A nanobody against a bacterial RNA-binding S4 domain protein

The starting design was a 120-residue nanobody that sat side-on against its target, a bacterial RNA-binding S4 domain protein, mostly through CDR2 and the adjoining framework. All structures and binding outcomes described here were computed, not measured.

Target sequence: METDPNERDAKPLRLDHFLKLAGFVDTGGQAKMLIQSGEVLVNGQLETRRRRQLQPGDVIQLGEYEASVELEEDDEDDSE

Starting nanobody: DVQLVESGGGLVQAGGSLRLSCAASGFLSEDDDLEWGRQAPGKGREWVSFITLDGGLIAYASSVKGRFTISRDNAKNTLYLQMNNLKPEDTALYYCAKGRDYYDDIIHSWGQGTQVTVSS

Here is the predicted structure of the unmutated complex.
Amino acid sequence: METDPNERDAKPLRLDHFLKLAGFVDTGGQAKMLIQSGEVLVNGQLETRRRRQLQPGDVIQLGEYEASVELEEDDEDDSE
Amino acid sequence: DVQLVESGGGLVQAGGSLRLSCAASGFLSEDDDLEWGRQAPGKGREWVSFITLDGGLIAYASSVKGRFTISRDNAKNTLYLQMNNLKPEDTALYYCAKGRDYYDDIIHSWGQGTQVTVSS
Repeated sequence: METDPNERDAKPLRLDHFLKLAGFVDTGGQAKMLIQSGEVLVNGQLETRRRRQLQPGDVIQLGEYEASVELEEDDEDDSE
Repeated sequence: DVQLVESGGGLVQAGGSLRLSCAASGFLSEDDDLEWGRQAPGKGREWVSFITLDGGLIAYASSVKGRFTISRDNAKNTLYLQMNNLKPEDTALYYCAKGRDYYDDIIHSWGQGTQVTVSS
């Protein structure tokens, strides 16, 4: 039987959600203000869209802070 | 509410490793995200890493990327932080926290913290 479908992880990580979860802001309104005022870079480029979906490999910068996004790793069979 | 208890801290020399645990008792929703933060003496709180319970995404502060690994064991209701190649700058009280989903104005549940001291 195969897998399917609908999938696995569907919910994207939005930039505004990331800022709140990472504790850079306390509220979604604060996140919106920072993003729309041009305080946030994604992959070195200014990002003003608060609903920007972050992908594994993205790097977010806010002032002195920098963070990276990764996919939680599956338990593949890696040899040692 | 949920209670969070951190453990695994201690004194370690630079270059060493520690594994922190955060045991959660009580209710956790799949909409909760879990995170590690730390507070060094004389500094404000610094976010370290989080993991989304329903999305499988992890984020790290750049200061710990490549050295720390967050993970979870849902059967034990436990969050982990494997810390390798520790530096004196990692000295801090480490605490785990639970946030609710994005739509609420959230009061994070906080643990009491576990002290990590890295000597050179």

Numbering runs sequentially along each chain and follows no antibody scheme. The nanobody's Gly56, Ile58, Tyr60 and Ser62 made backbone hydrogen bonds to target Glu72, Glu70, Ser68 and Glu66, respectively, much as neighbouring strands of a sheet do. Beside this pairing, its Trp47, Phe50, Leu57 and Ala59 covered a hydrophobic patch around target Leu13, Phe18, Leu21 and Ala22. CDR1 and CDR3 reached the target helix at His17, Lys20 and Leu21.

The first design had tyrosine in place of Phe50, whose ring lay against target Leu13, Phe18, Leu21 and Ala22. It ranked far worse than its parent, meaning the best design up to that point. No reliable binding pose emerged, but the mutation adds only a hydroxyl, which is probably costly to bury among nonpolar side chains.

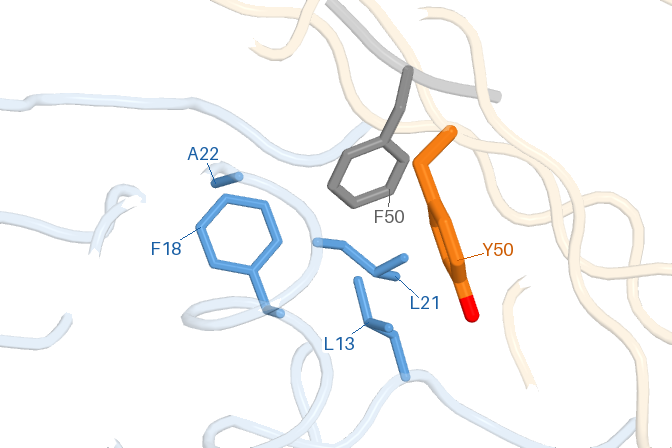
Tyrosine (orange) in place of Phe50 (gray), with target Leu13, Phe18, Leu21 and Ala22 in blue. Here and below, any dashes link polar atoms that lie close in one sampled model; some don't hold up in repeat predictions, and the text doesn't count them.

Next came serine in place of Ala59, whose methyl group rested on target Phe18. The predicted effect was strongly negative. The nanobody could not be placed with confidence, so I can only infer that a hydroxyl here would give up water without finding a good partner.

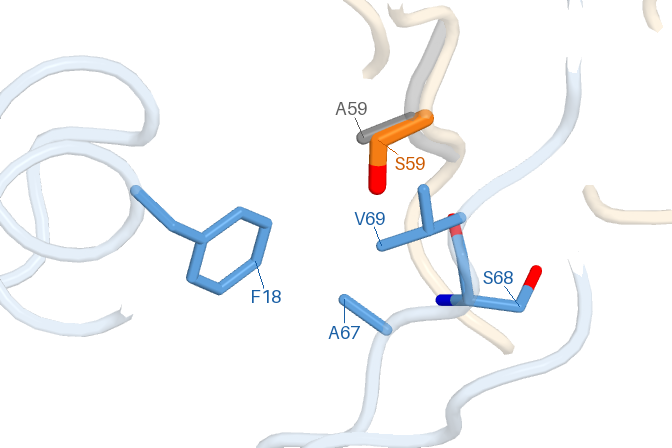
Serine in place of Ala59, overlaid on the parent's pose, with target Phe18, Ala67, Ser68 and Val69.

Another design combined tyrosine in place of Ala59 with threonine in place of Ile106, which had touched target Lys20. It was predicted to bind far more weakly, and its pose was uncertain. A large ring may not fit where a methyl met target Phe18, though either mutation could have been responsible.

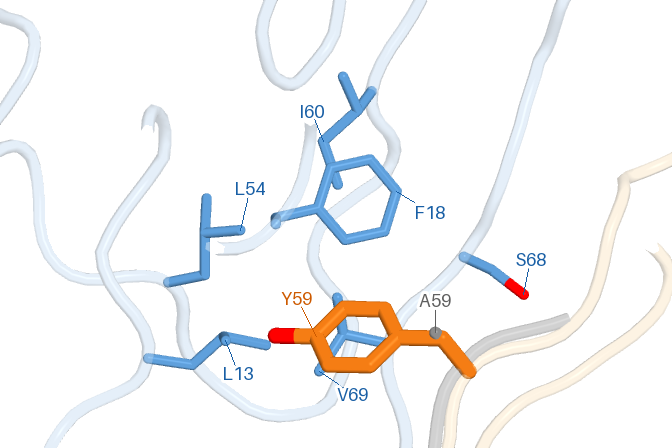
Tyrosine in place of Ala59, overlaid on the parent's pose, near target Leu13, Phe18, Leu54, Ile60 and Val69.

Still working from the start, the next design had tyrosine in place of both Asp33 and Leu57. The aspartate had rested on target Leu21, and the leucine on target Leu13, Pro56 and Leu71. This design ranked far better and became the parent. Tyr33 still lay on target Leu21, while Tyr57 covered target Pro12, Leu13 and Leu71. In CDR3, Asp104 gained a hydrogen bond to the backbone of target Gly28, and Tyr102 let go of target His17 and Lys20. An aromatic ring plausibly suits a leucine neighbour better than a carboxylate does, and the ring at 57 offers a broader packing surface, but the credit cannot be divided.

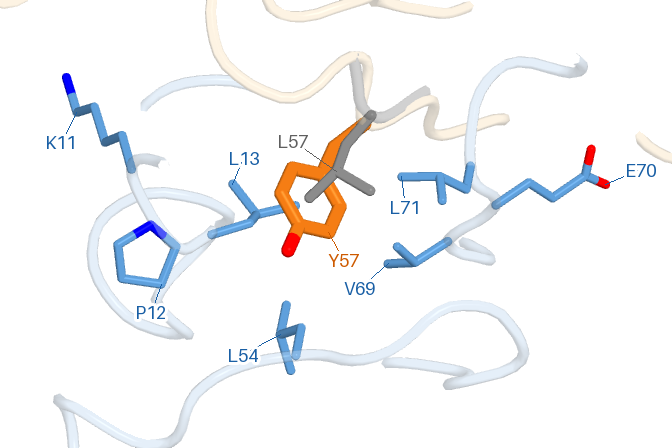
Tyrosine in place of Leu57, with target Pro12, Leu13, Leu71 and their neighbours.

That parent then received tryptophan in place of Tyr33, leucine in place of Ile51 and threonine in place of Asp105. Tyr33 had contacted target Leu21, Ile51 had leaned on target Glu72, and Asp105 had only grazed target Asp26 and Thr27. The combination was predicted to boost binding, and all three mutations were carried forward. Trp33 stayed on target Leu21, and Thr105 had no consistent partner. Leu51 largely withdrew from target Glu72, against which the nanobody's Arg72 now packed. Removing a negative charge near target Asp26 may have helped, although the contacts give no clear explanation.

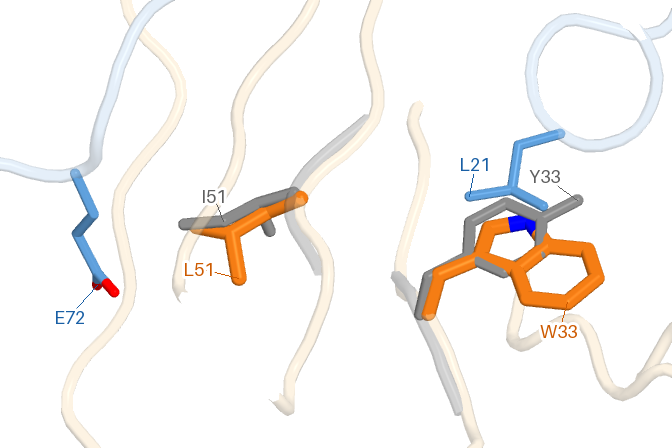
Tryptophan in place of Tyr33 and leucine in place of Ile51, with target Leu21 and Glu72.

The following design put threonine in place of Phe50, arginine in place of Gly55 and alanine in place of Asp104. Phe50 had covered the hydrophobic patch, and Gly55 had just reached target Ala10 and Leu71. Asp104 had formed a salt bridge with target Lys20, while touching the target's Thr27 and bonding to its Gly28 backbone. The design ranked far worse. Within the patch, Thr50 reached only target Leu21. Arg55 picked up target Ala10 and Lys11, but the nanobody's Ser62 lost a hydrogen bond to target Glu66. Uncovering the patch and losing the aspartate's polar bonds probably outweighed the gains.

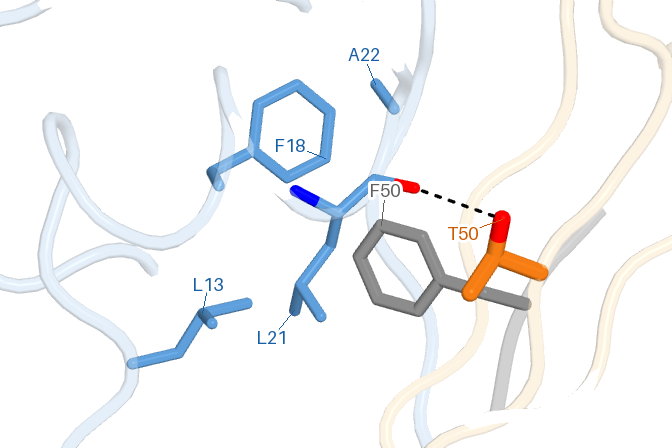
Threonine in place of Phe50, with target Leu13, Phe18, Leu21 and Ala22.

A single mutation then put tyrosine back in place of Trp33, which had lain on target Leu21. This design was predicted to bind more tightly and took over as parent. Tyr33 now packed against target His17 and Leu21 and hydrogen-bonded to target Lys11 and His17. The nanobody's Asp101 also bonded to that histidine, while its Asp104 settled onto target Gly28 and gave up the salt bridge to target Lys20. Tyrosine seems to suit this border of the patch, offering a ring to the nonpolar side and a hydroxyl to the polar one. Since this design differed from the earlier Tyr33 parent only by Leu51 and Thr105, that pair appears to have helped too.

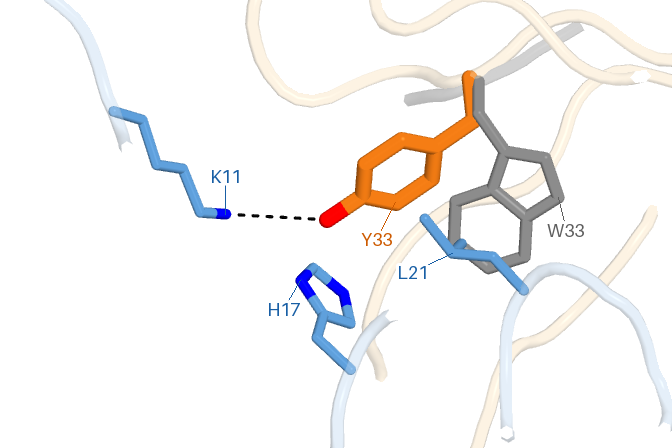
Tyrosine in place of Trp33, with target Lys11, His17 and Leu21.

Three conservative mutations came together: isoleucine in place of Leu51, phenylalanine in place of Tyr57 and valine in place of Thr105. Tyr57 had covered target Pro12, Leu13 and Leu71, whereas Leu51 had only brushed target Glu72, and Thr105 target Lys20, Asp26 and Thr27. The predicted effect was negative. Ile51 regained its packing on target Glu72 and the other two kept the same partners, so the contacts do not explain the decline.

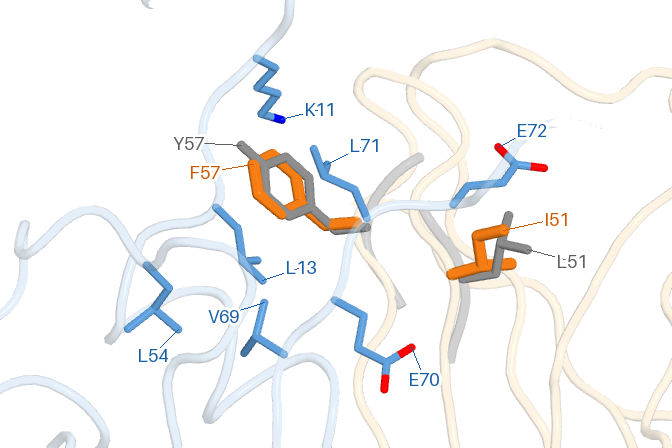
Phenylalanine in place of Tyr57 and isoleucine in place of Leu51, near target Leu13, Leu71 and Glu72.

The next design had leucine in place of Ile58, which had paired with the backbone of target Glu70 and lain across target Glu70 and Glu72. It ranked about the same, and the parent was retained. Leu58 preserved those contacts and also touched target Leu71, suggesting that either aliphatic shape serves here.

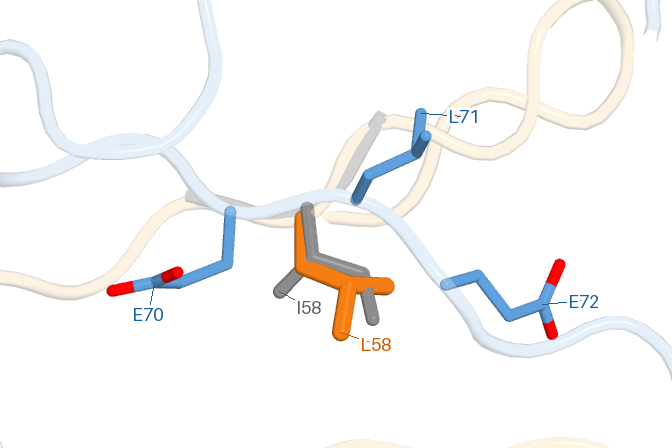
Leucine in place of Ile58, with target Glu70, Leu71 and Glu72.

Nearby, alanine was tried in place of Gly56, the backbone partner of target Glu72. The mutation was predicted to diminish binding. That hydrogen bond survived, and the nanobody's Lys65 even gained one to target Ser68, so no lost contact accounts for the result. Perhaps the CDR2 turn needs a backbone shape that glycine adopts more easily.

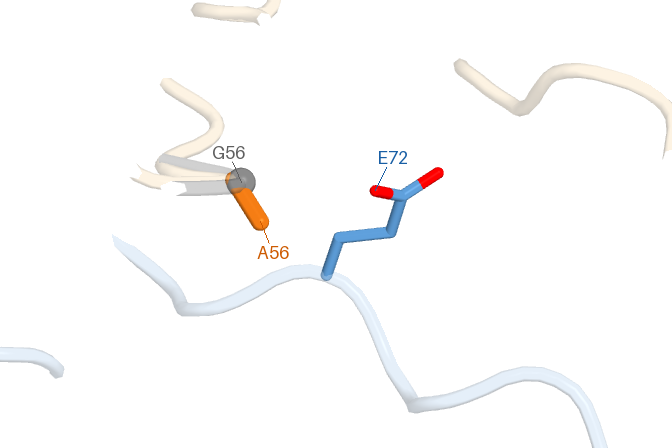
Alanine in place of Gly56, with target Glu72.

Another design carried histidine in place of Tyr33, serine in place of Gly55 and glutamate in place of Asp101. Tyr33 had engaged target Lys11, His17 and Leu21, Gly55 had made only glancing contact, and Asp101 had bonded to target His17 and formed a salt bridge with target Lys20. Predicted binding was essentially unchanged, and the mutations were not kept. His33 retained only target Leu21, while Glu101 preserved both polar interactions. Ser55 bonded to the backbone of target Lys11, and the nanobody's Asp54 formed a salt bridge with the same lysine. These additions may have offset the loss of the tyrosine's hydrogen bonds.

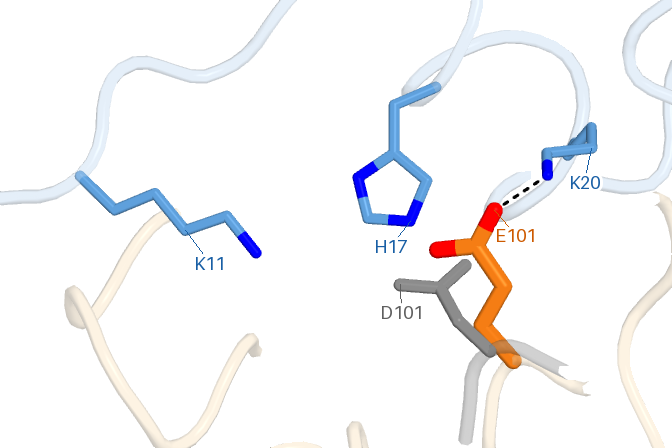
Glutamate in place of Asp101, with target Lys11, His17 and Lys20.

Aspartate then went in place of Ile58, whose side chain had lain along target Glu70 and Glu72. This design was predicted to bind much more weakly. The backbone bond held, but the new carboxylate sat close to that of target Glu72, and the nanobody's Trp47 lost a contact with target Phe24. Given that leucine was tolerated, charge repulsion is the likely cause.

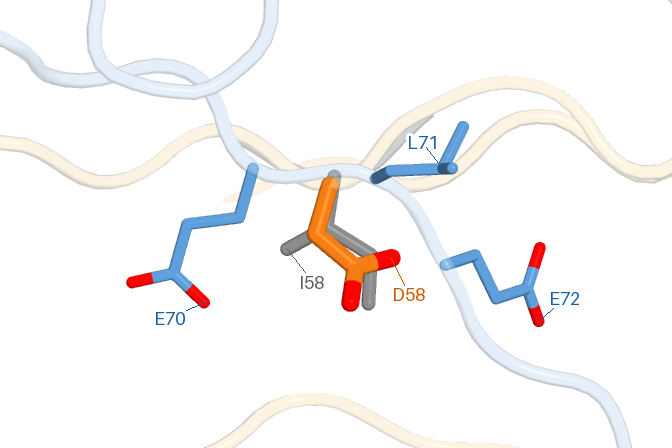
Aspartate in place of Ile58, with target Glu70, Leu71 and Glu72.

The next pair was alanine in place of Tyr33, the partner of target Lys11, His17 and Leu21, and lysine in place of Ala59, which had faced target Phe18. The design ranked far worse and gave no dependable pose. Burying a long, charged side chain at 59 would fit the earlier trouble there, but removing the ring at 33 may also have mattered.

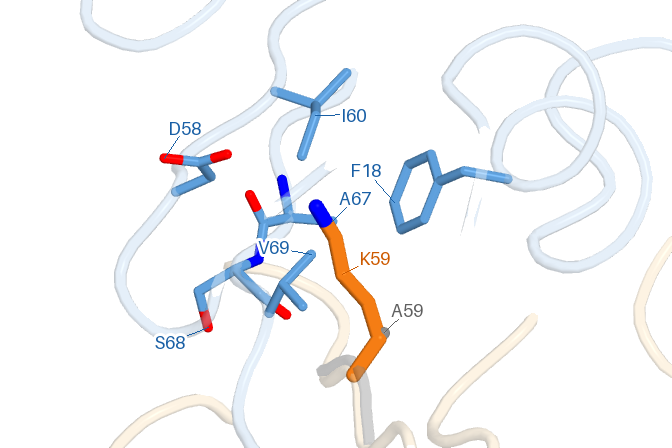
Lysine in place of Ala59, overlaid on the parent's pose, near target Phe18, Ile60, Ala67 and Val69.

Tyrosine in place of Phe50 was tried again on the current parent, where the ring still touched target Leu13, Phe18, Leu21 and Ala22. It was predicted to diminish binding sharply. This time there was a pose to inspect: Tyr50 had lost target Ala22 and Trp47 had lost target Phe24, although the nanobody's Asp31 gained a salt bridge to target Lys11. A large penalty in both backgrounds suggests that the patch accommodates a hydroxyl poorly.

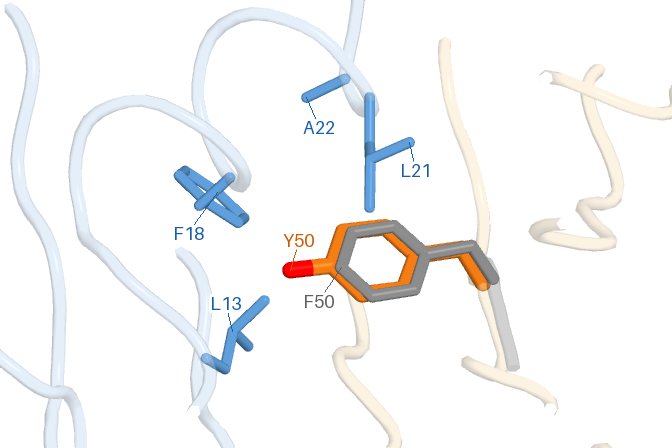
Tyrosine in place of Phe50, among target Leu13, Phe18, Leu21 and Ala22.

Glutamine was then put in place of Tyr33, which had bonded to target Lys11 and His17 and packed against target His17 and Leu21. The design ranked worse. Gln33 kept only the leucine contact, and Trp47 again parted from target Phe24. A flexible amide apparently could not stand in for the ring and its hydroxyl, and unlike in the histidine design, no new bonds made up the difference.

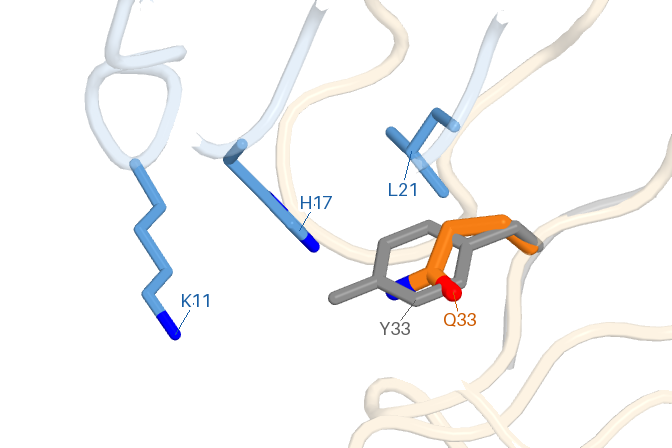
Glutamine in place of Tyr33, with target Lys11, His17 and Leu21.

Another single mutation put alanine in place of Asp54, which had rested against target Lys11. The predicted effect was neutral, and the parent stayed. Ala54 touched the same lysine. The aspartate had formed no salt bridge in the parent, so its charge was probably contributing little.

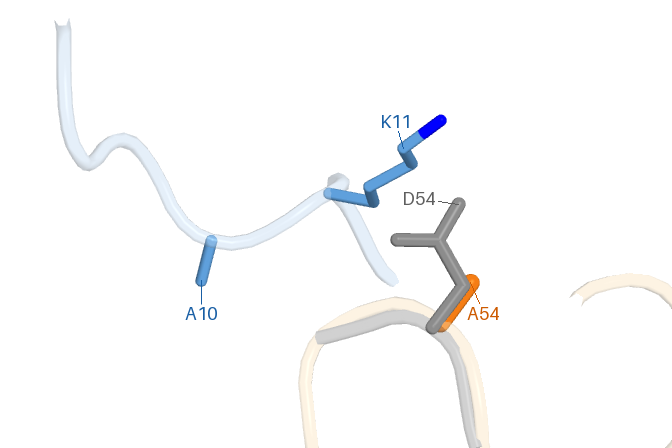
Alanine in place of Asp54, with target Ala10 and Lys11.

Within CDR2, a further design had glycine in place of Asp54, tyrosine in place of Gly55 and valine in place of Tyr57. Asp54 had touched target Lys11, Gly55 had skimmed target Ala10 and Leu71, and Tyr57 had spanned target Pro12, Leu13 and Leu71. It ranked far worse. Val57 reached only target Leu13, Gly54 scarcely met the target, and Tyr55 took up the contact with target Lys11. The nanobody's Asp101 also lost its salt bridge to target Lys20. Reduced coverage at 57 is a plausible cause, though that mutation was not tested alone.

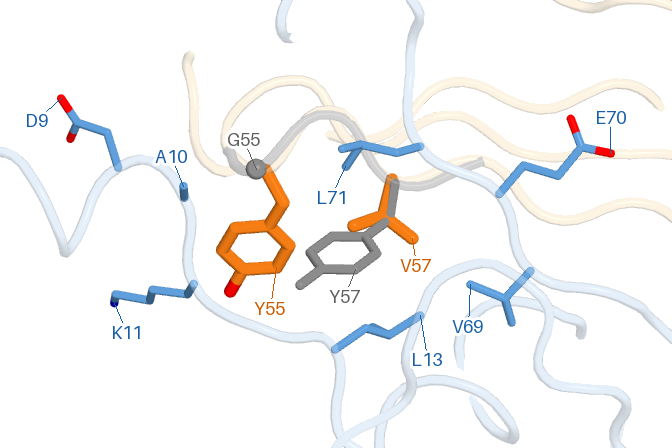
Valine in place of Tyr57 and tyrosine in place of Gly55, near target Lys11, Leu13 and Leu71.

The best design overall was the one made by restoring tyrosine in place of Trp33. It ranked far better than the start and had a confidently predicted interface. Relative to the start, it carried tyrosine in place of Asp33, leucine in place of Ile51, tyrosine in place of Leu57 and threonine in place of Asp105.

Final nanobody: DVQLVESGGGLVQAGGSLRLSCAASGFLSEDDYLEWGRQAPGKGREWVSFLTLDGGYIAYASSVKGRFTISRDNAKNTLYLQMNNLKPEDTALYYCAKGRDYYDTIIHSWGQGTQVTVSS

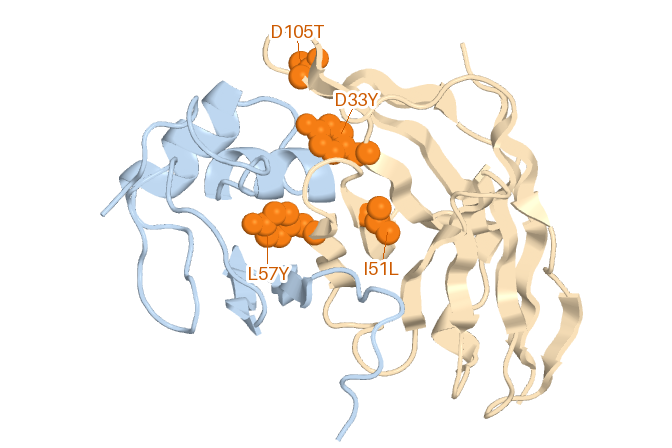
The whole final complex, with the target pale blue, the nanobody pale orange and the side chains that differ from the start as orange spheres.

The predictions favor a binder that pairs its backbone with the target's edge from Glu66 to Glu72 and closely covers the neighbouring hydrophobic patch. On this nanobody, that means phenylalanine at 50 and a small, nonpolar alanine at 59, flanked by Trp47, with glycine at 56 and isoleucine or leucine at 58. At the borders of the patch they favor tyrosine at 33 and 57, with more direct evidence for 33. In the best model, CDR3 adds an acidic side chain at 101 facing target His17 and Lys20, and Asp104 bonded to the backbone of target Gly28 and Gly29. The nanobody's Leu51 and Thr105 are supported only as a pair, and its position 54 does not need a charge. The changes predicted to be worth avoiding are a hydroxyl at 50 or 59 and a negative charge at 58, beside the target's glutamates. Designs with several mutations also argue against bulk at 59 and small side chains at 50 or 57.